# Reviewing a minibinder for an ECF sigma factor

The target is an RNA polymerase sigma-70 factor (ECF subfamily) from Flavobacteriaceae.

Target sequence: MPTKTNLSSNLLVLEFRKSNKRAFRKLYELYWEVMYVKAISIVENETIAKDIVQEIWIKLWQKREAIEIRNFEAYIHTSVRNNCYKYLRDKKFSSVRLDFIEKSYIISESASKKQHDLEETLSTIKQAMNSLPKRCKQIFELSRFKHYSNEEIAMELGISKKSVENQISVAVKSIRSNITILLIFIFS

Starting binder: MSLEELAKKIKETKKAIIEMFSKLIEEARESGDKGVESFLRWLAKQVLEVHYEVASKKIKEVLEAES

The two are predicted to dock like this:
């Protein structure tokens, strides 16, 4: 894999931040097609994908002097995904809560009042997250909070995709084990 | 614990889980924090799945002890 591409991109980013329009154009030409293909795979609409990619570049130019970019390729991929999901969520407003309730369990509409273990459940989850090794917690947060794919996390952190998969599995198992213990206690 | 007491705890705990996550998810959605909203939806699914698994195992244990 070409390591020189990253060095060239870093030089173009430095010049782009200095308002060099040629550097900006070169960065756009290098990345627009990959961004478009990724956007299409998420939103499944060519016109929206083009609009999202265009908006990202316009905003990037507007904020060029203020943005610190450590890995431009990772930044671009993250920007595409975040903007695509923002579009999808704005399109799918209001019904999302009802879908969750209906798909996950039997619907309960009763005005039942008392909740007695809410804070304990949250505390247990926080404890499980805090007990994870630092790298494992970092990977899990990128995956679940930032919606990075395993491949994107691997690129961002410079580790194998398999290592990312293993660390996410460890985090999920830890969270589920802690919830299991709490619920066993509640039902005993 | 009797099966009736257990069934009541299972029902009450499930309802509490649903109400908590529904509120948290709505708050995340109103704030526009899509990362947090997506995480909470995933987490709610994990908690409800574990709740079902633990409840099922405990019901079986109570039934076997009564037979």
């Amino acid at each position: 894999m070409p390591t020189k591409t990253n060095l060239s991109s870093n030089l173009l980013v430095l010049e782009f931040r200095k308002s060099n329009k040629r550097a900006f154009r070169k960065l756009y030409e290098l990345y627009w097609e990959v961004m478009y293909v990724k956007a299409i795979s998420i939103v499944e609409n060519e016109t929206i994908a083009k609009d999202i990619v265009q908006e990202i570049w316009i905003k990037l130019w507007q904020k060029r002097e203020a943005i610190e970019i450590r890995n431009f390729e990772a930044y671009i991929h993250t920007s595409v995904r975040n903007n695509c999901y923002k579009y999808l969520r704005d399109k799918k407003f209001s019904s999302v809560r009802l879908d969750f309730i209906e798909k996950s369990y039997i619907i309960s509409e009763s005005a039942s009042k008392k909740q007695h273990d809410l804070e304990e459940t949250l505390s247990t989850i926080k404890q499980a997250m805090n007990s994870l090794p630092k790298r494992c917690k970092q990977i899990f947060e990128l995956s679940r909070f930032k919606h990075y794919s395993n491949e994107e996390i691997a690129m961002e952190l410079g580790i194998s995709k398999k290592s990312v998969e293993n660390q996410i599995s460890v985090a999920v198992k830890s969270i589920r084990s802690n919830i299991t213990i709490l619920l066993i206690f509640i039902f005993s | 614990m009797s099966l009736e007491e257990l069934a009541k705890k299972i029902k009450e705990t499930k309802k509490a889980i649903i109400e908590m996550f529904s509120k948290l998810i709505e708050e995340a959605r109103e704030s526009g924090d899509k990362g947090v909203e997506s995480f909470l939806r995933w987490l709610a699914k994990q908690v409800l799945e574990v709740h079902y698994e633990v409840a099922s195992k405990k019901i079986k244990e109570v039934l076997e002890a009564e037979s």

All structures and binding effects here are computed predictions, awaiting confirmation by experiment.

## S22T

The S22T variant is predicted to bind about as well as the starting design, which remains the running best. In binder helix 1, Ser22 grazes target Tyr105, while threonine grazes target Ile101 and Ile107. The pose shifts and adds contacts near the binder's N-terminus, without evident benefit.

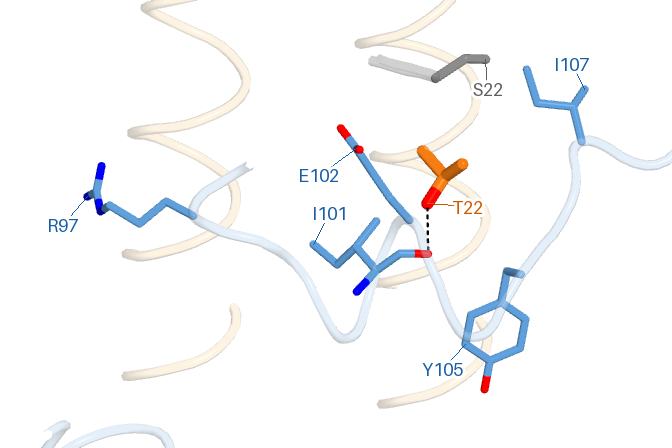
S22T, with the old side chain gray, the new one orange, and target residues including Ile101, Tyr105 and Ile107 blue. Here and below, any dashes link polar atoms that lie close in one sampled model; some don't hold up in repeat predictions, and the text doesn't count them.

## K9D

The model suggests that K9D leaves affinity about where it was, so it is not kept. In helix 1, Lys9 hydrogen-bonds to the backbone of target Ile186. In a shifted pose, aspartate instead forms a salt bridge with target Lys114 and rests against target Phe187, apparently an even trade.

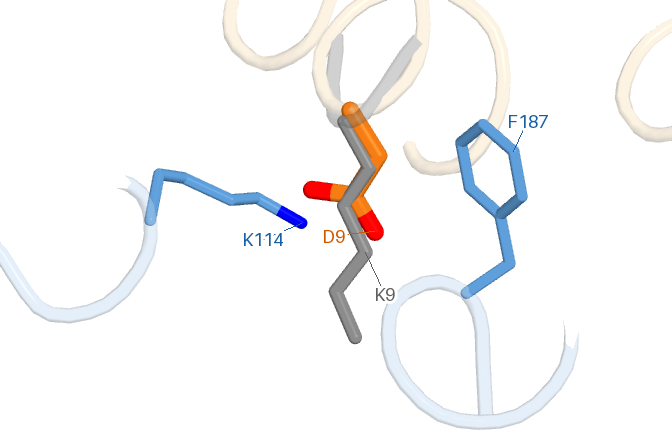
K9D beside target Lys114 and Phe187, with the old binder laid onto the new pose.

## E53L

Against the running best, E53L is predicted to roughly tie on binding. Glu53 in helix 2 forms a salt bridge with target Arg176, which leucine only brushes as the pose shifts. Binder Glu49 also pairs with that arginine and may cushion the loss. Glu53 stays.

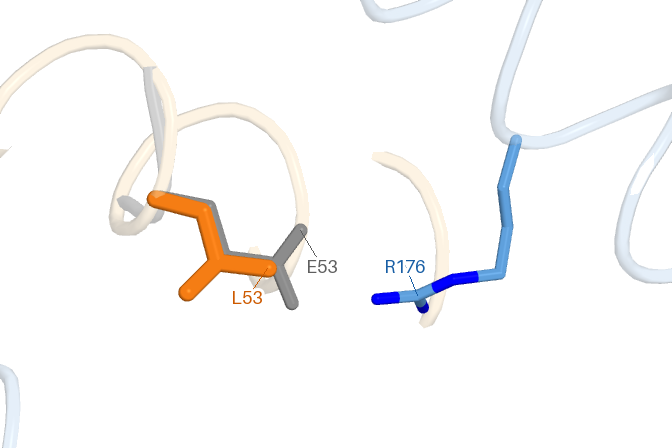
E53L beside target Arg176, with the old binder overlaid on the new pose.

## A55S

Introducing A55S is expected to raise binding, giving a new running best. Ala55 in helix 2 hardly reaches target Phe187, whereas serine packs against it and hydrogen-bonds to target Gln54. The pose shifts, bringing binder Leu3 onto target Phe24 and Trp61 and pairing binder Glu4 with target Arg64. Those same contacts accompany S22T without benefit, so the serine's own interactions are the likelier explanation.

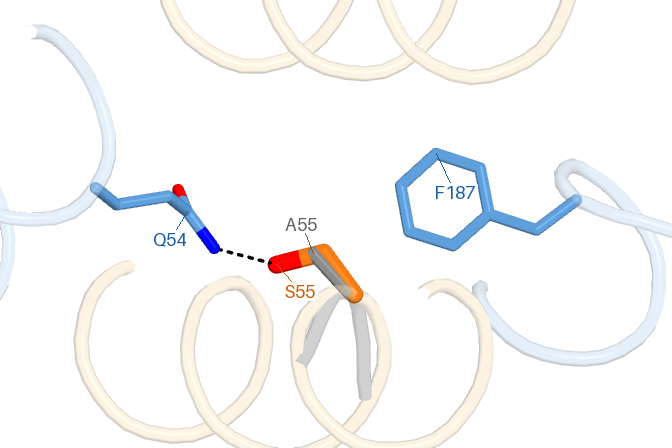
A55S beside target Gln54 and Phe187, with the old binder overlaid on the new pose.

## S55D

The S55D variant is predicted to leave the binder far less able to bind, so Ser55 stays. The complex cannot be modelled reliably, leaving aspartate's contacts unknown. Plausibly, the serine's site against target Gln54 and Phe187 accepts a small hydroxyl but not a larger, charged group.

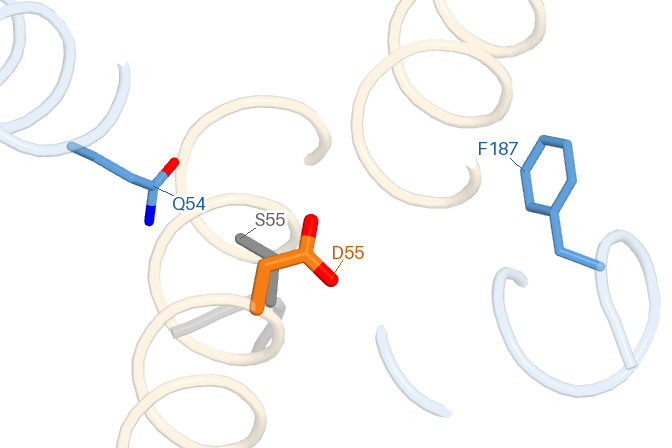
S55D with target Gln54 and Phe187.

## K11L

The model suggests that K11L leaves affinity higher than before, and the edit is carried forward. Lys11 in helix 1 only skims target Glu55 and Gln62, while leucine packs against target Glu55 and Ile58, probably covering nonpolar surface better. Binder Ile59 also meets target Ile58, and binder Leu3 reaches target Lys21.

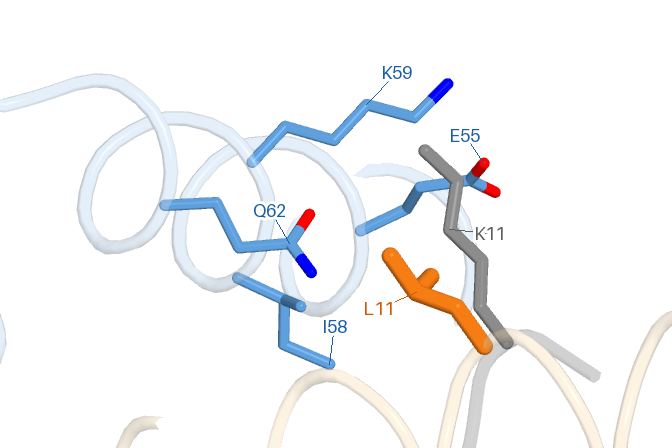
K11L with target Glu55, Ile58, Lys59 and Gln62.

## I25K

Against the running best, I25K likely ties on predicted binding and is set aside. Neither side chain at this helix 1 position makes lasting contact with the target, which may explain the tolerance. The pose shifts, with contacts gained and lost elsewhere.

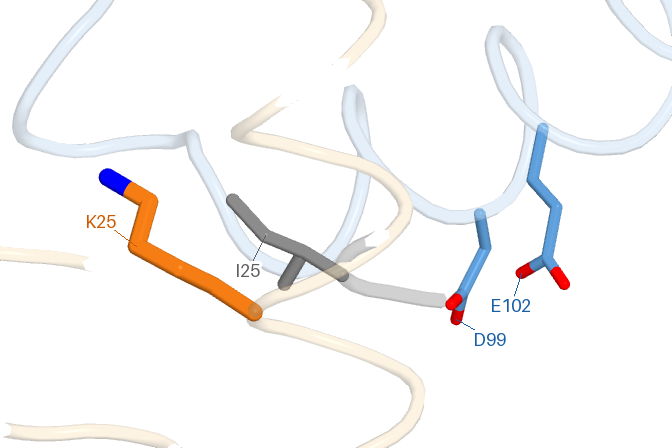
I25K with target Asp99 and Glu102.

## L24R

Introducing L24R is expected to raise binding, and this design becomes the running best. Leu24 in helix 1 makes only glancing contact with target Leu118 and Leu122. The longer, positive arginine forms a salt bridge with target Glu119. Binder Ile17 also gains packing against target Leu118, and binder Met20 against target Leu122, so both charge pairing and packing may contribute.

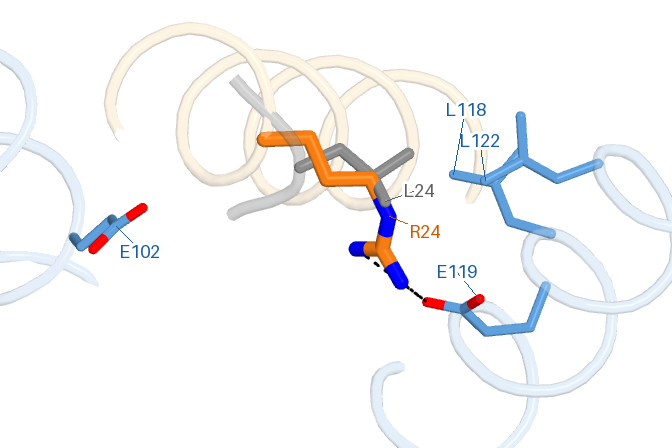
L24R with target Glu102, Leu118, Glu119 and Leu122.

## K8R

The K8R variant is modelled as about equally able to bind, and Lys8 stays. Both positive side chains merely brush target Gln62 from helix 1. Binder Ile17 loses its packing against target Leu118 at no apparent cost.

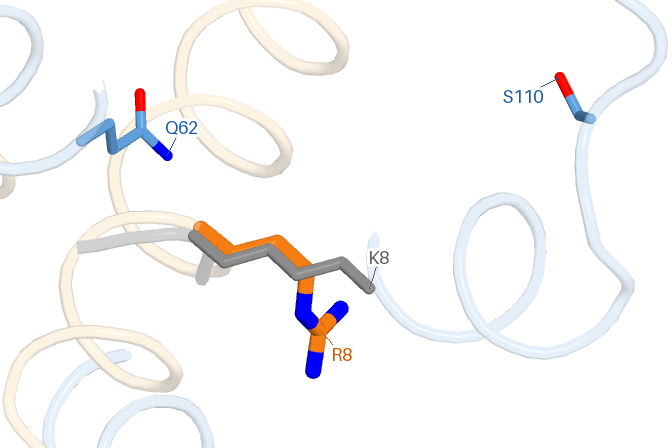
K8R with target Gln62 and Ser110.

## R29Y

The model suggests that R29Y leaves affinity essentially unchanged, so Arg29 remains. This helix 1 position gives up a hydrogen bond to target Ser95 and gains tyrosine packing against target Val96, perhaps of similar worth. Binder Thr13 also gains contact with target Phe187.

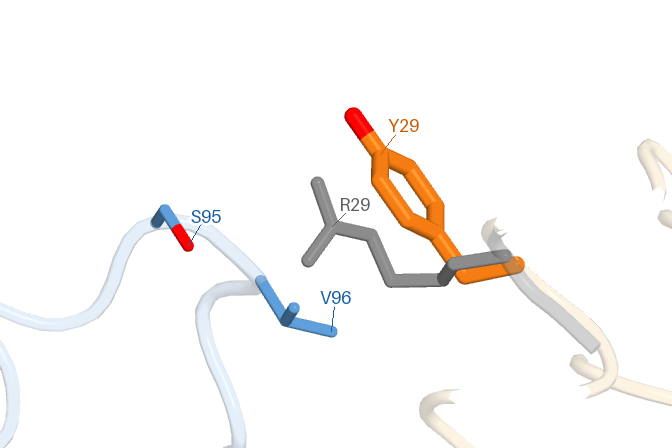
R29Y with target Ser95 and Val96.

## I10E

Against the running best, I10E is predicted to lose on binding and is dropped. Ile10 in helix 1 lies against target Ile58 and Phe187. Glutamate keeps both contacts and hydrogen-bonds to target Gln54, but sits near the negative target Asp51. Repulsion and a charge in nonpolar surroundings probably outweigh the new bond. Binder Val54 and Lys58 also lose contact with target Thr180 and Phe187, respectively.

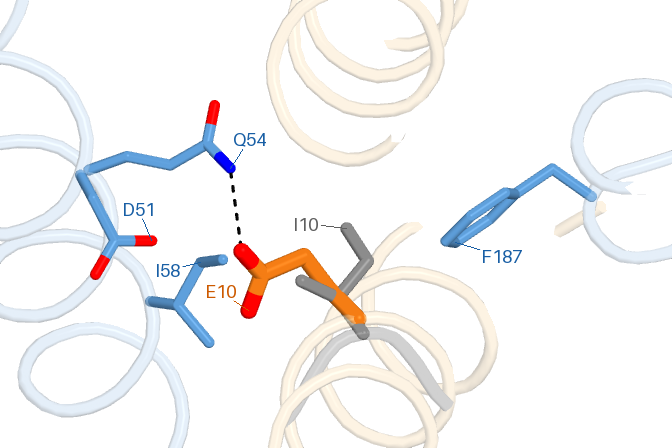
I10E with target Asp51, Gln54, Ile58 and Phe187.

## K9L

Introducing K9L is expected to leave binding intact, and Lys9 stays. Leucine preserves lysine's packing against target Phe187 but loses the hydrogen bond to the backbone of target Ile186. Together with K9D, this suggests that the bond is dispensable.

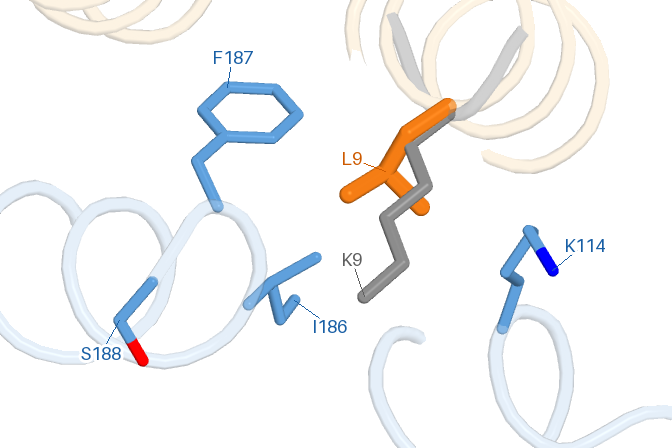
K9L with target Lys114, Ile186, Phe187 and Ser188.

## L43F

The L43F variant is predicted to be far less able to bind and is discarded. Both side chains contact target Ile125 from helix 2, but with phenylalanine, binder Ile17 and Met20 lose their packing against target Leu118 and Leu122. The bulkier ring may wedge these surfaces apart, though the lost contacts alone hardly explain so large a drop.

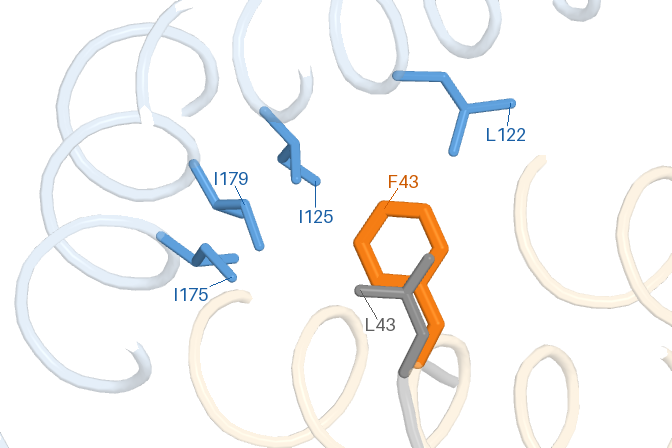
L43F with target Leu122, Ile125, Ile175 and Ile179.

## L11R

The model suggests that L11R leaves affinity lower than before, so Leu11 stays. Arginine retains packing against target Glu55, Ile58 and Lys59 and adds a salt bridge to that glutamate, but brings its charge close to the lysine's. Binder Met1 loses contact with target Phe187 and Ser188, and binder Ile59 with target Ile58. Since lysine also trails leucine here, the site seems to prefer a nonpolar side chain to a positive one.

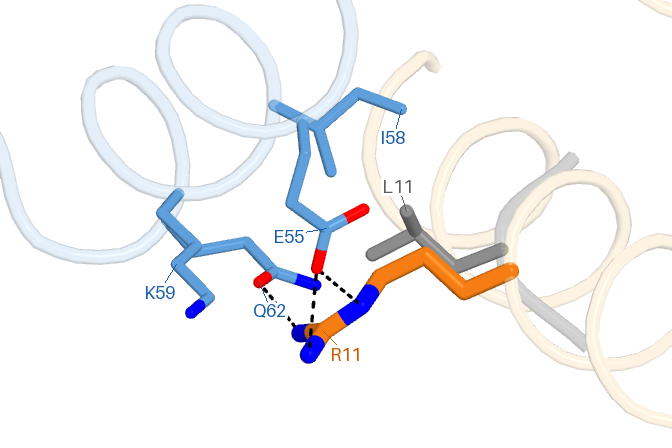
L11R with target Glu55, Ile58, Lys59 and Gln62.

## T13M

Against the running best, T13M likely loses on modelled binding and is not kept. Thr13 in helix 1 lightly touches target Leu183, Ile186 and Phe187. Methionine packs against target Ile186, but binder Met1 and Leu6 come away from target Phe187, suggesting crowding at the target's C-terminus. A new salt bridge between binder Arg29 and target Asp99 evidently does not compensate.

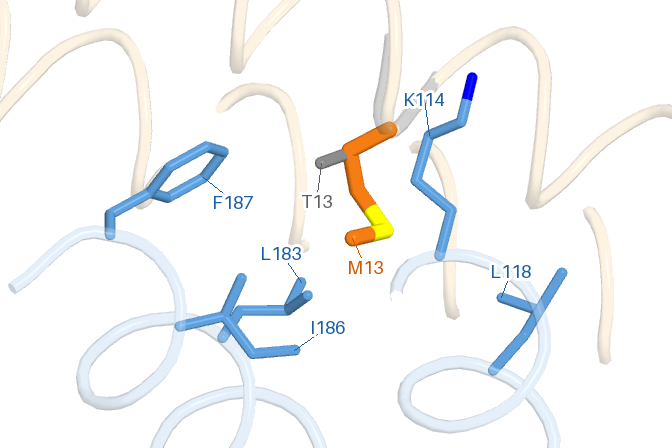
T13M with target residues including Leu183, Ile186 and Phe187.

## K14H

Introducing K14H is expected to lower binding, so Lys14 remains. From helix 1, lysine forms salt bridges with target Asp51 and Glu55. Histidine, shorter and mostly neutral, only grazes the aspartate, and the lost charge pairing probably explains the decline.

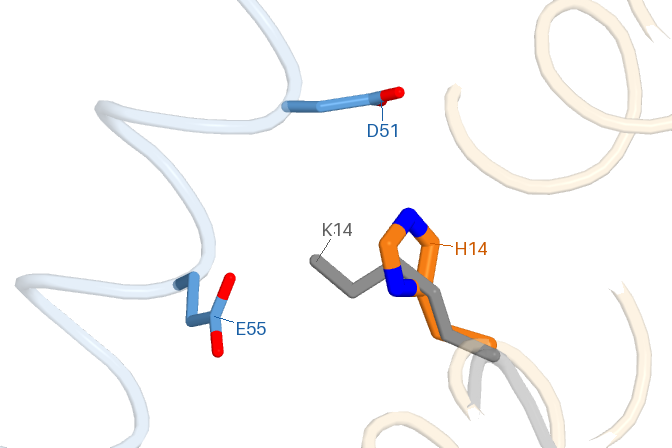
K14H with target Asp51 and Glu55.

## K8N

The K8N variant is predicted to bind about as well as the running best and is not adopted. Asparagine turns lysine's faint contact with target Gln62 into a hydrogen bond, which may gain little over bonding to water.

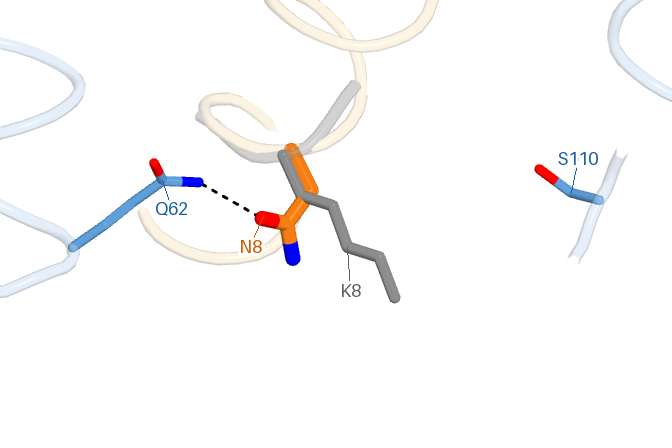
K8N with target Gln62 and Ser110.

## E4H

The model suggests that E4H lowers affinity, and Glu4 stays. Near the start of helix 1, glutamate hydrogen-bonds to target Trp61 and forms a salt bridge with target Arg64. Histidine replaces both with a hydrogen bond to target Gln62, apparently a poor exchange.

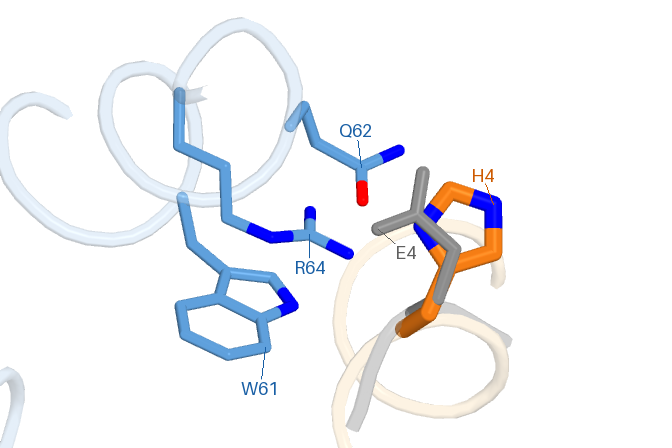
E4H with target Trp61, Gln62 and Arg64.

## A55S, K11L and L24R together

The overall best design carries these three edits. It is predicted to bind far better than the start, with a confidently modelled interface.

Final binder: MSLEELAKKILETKKAIIEMFSKRIEEARESGDKGVESFLRWLAKQVLEVHYEVSSKKIKEVLEAES

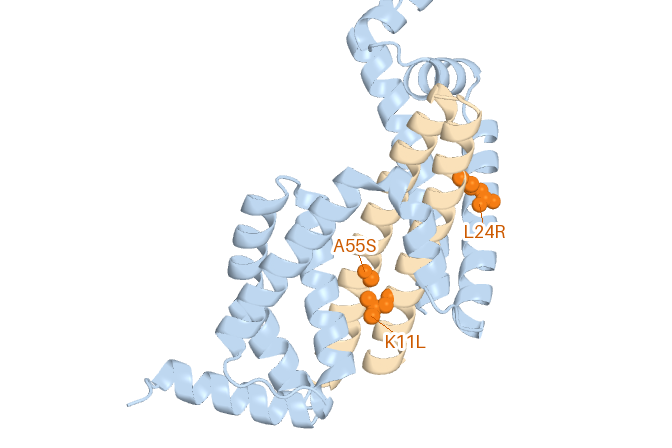
The whole complex, with the target pale blue, the binder pale orange, and the A55S, K11L and L24R side chains as orange spheres.

## What this target wants

The predictions favor a broad nonpolar interface. Binder Leu6, Ile10, His51 and Val54 gather around target Phe187, and binder Leu11 covers target Ile58. Binder Ile17, Met20 and Leu43 meet the target's Leu118, Leu122 and Ile125 patch. Binder Phe39 and Trp42 rest on target Phe140, though neither is tested by an edit.

They also favor matched polar partners: binder Glu4 with target Arg64, binder Lys14 with target Asp51 and Glu55, binder Arg24 with target Glu119, and the small, neutral binder Ser55 with target Gln54. Binder positions 8, 9, 22, 25, 29 and 53 tolerate the edits tried without gaining from them.

On the binder, the predictions argue against negative charge at 10 or 55, positive charge at 11, bulkier replacements such as methionine at 13 or phenylalanine at 43, and giving up the salt bridges at 4 or 14. A new polar bond appears not to pay when it also brings like charges together or loosens the surrounding packing.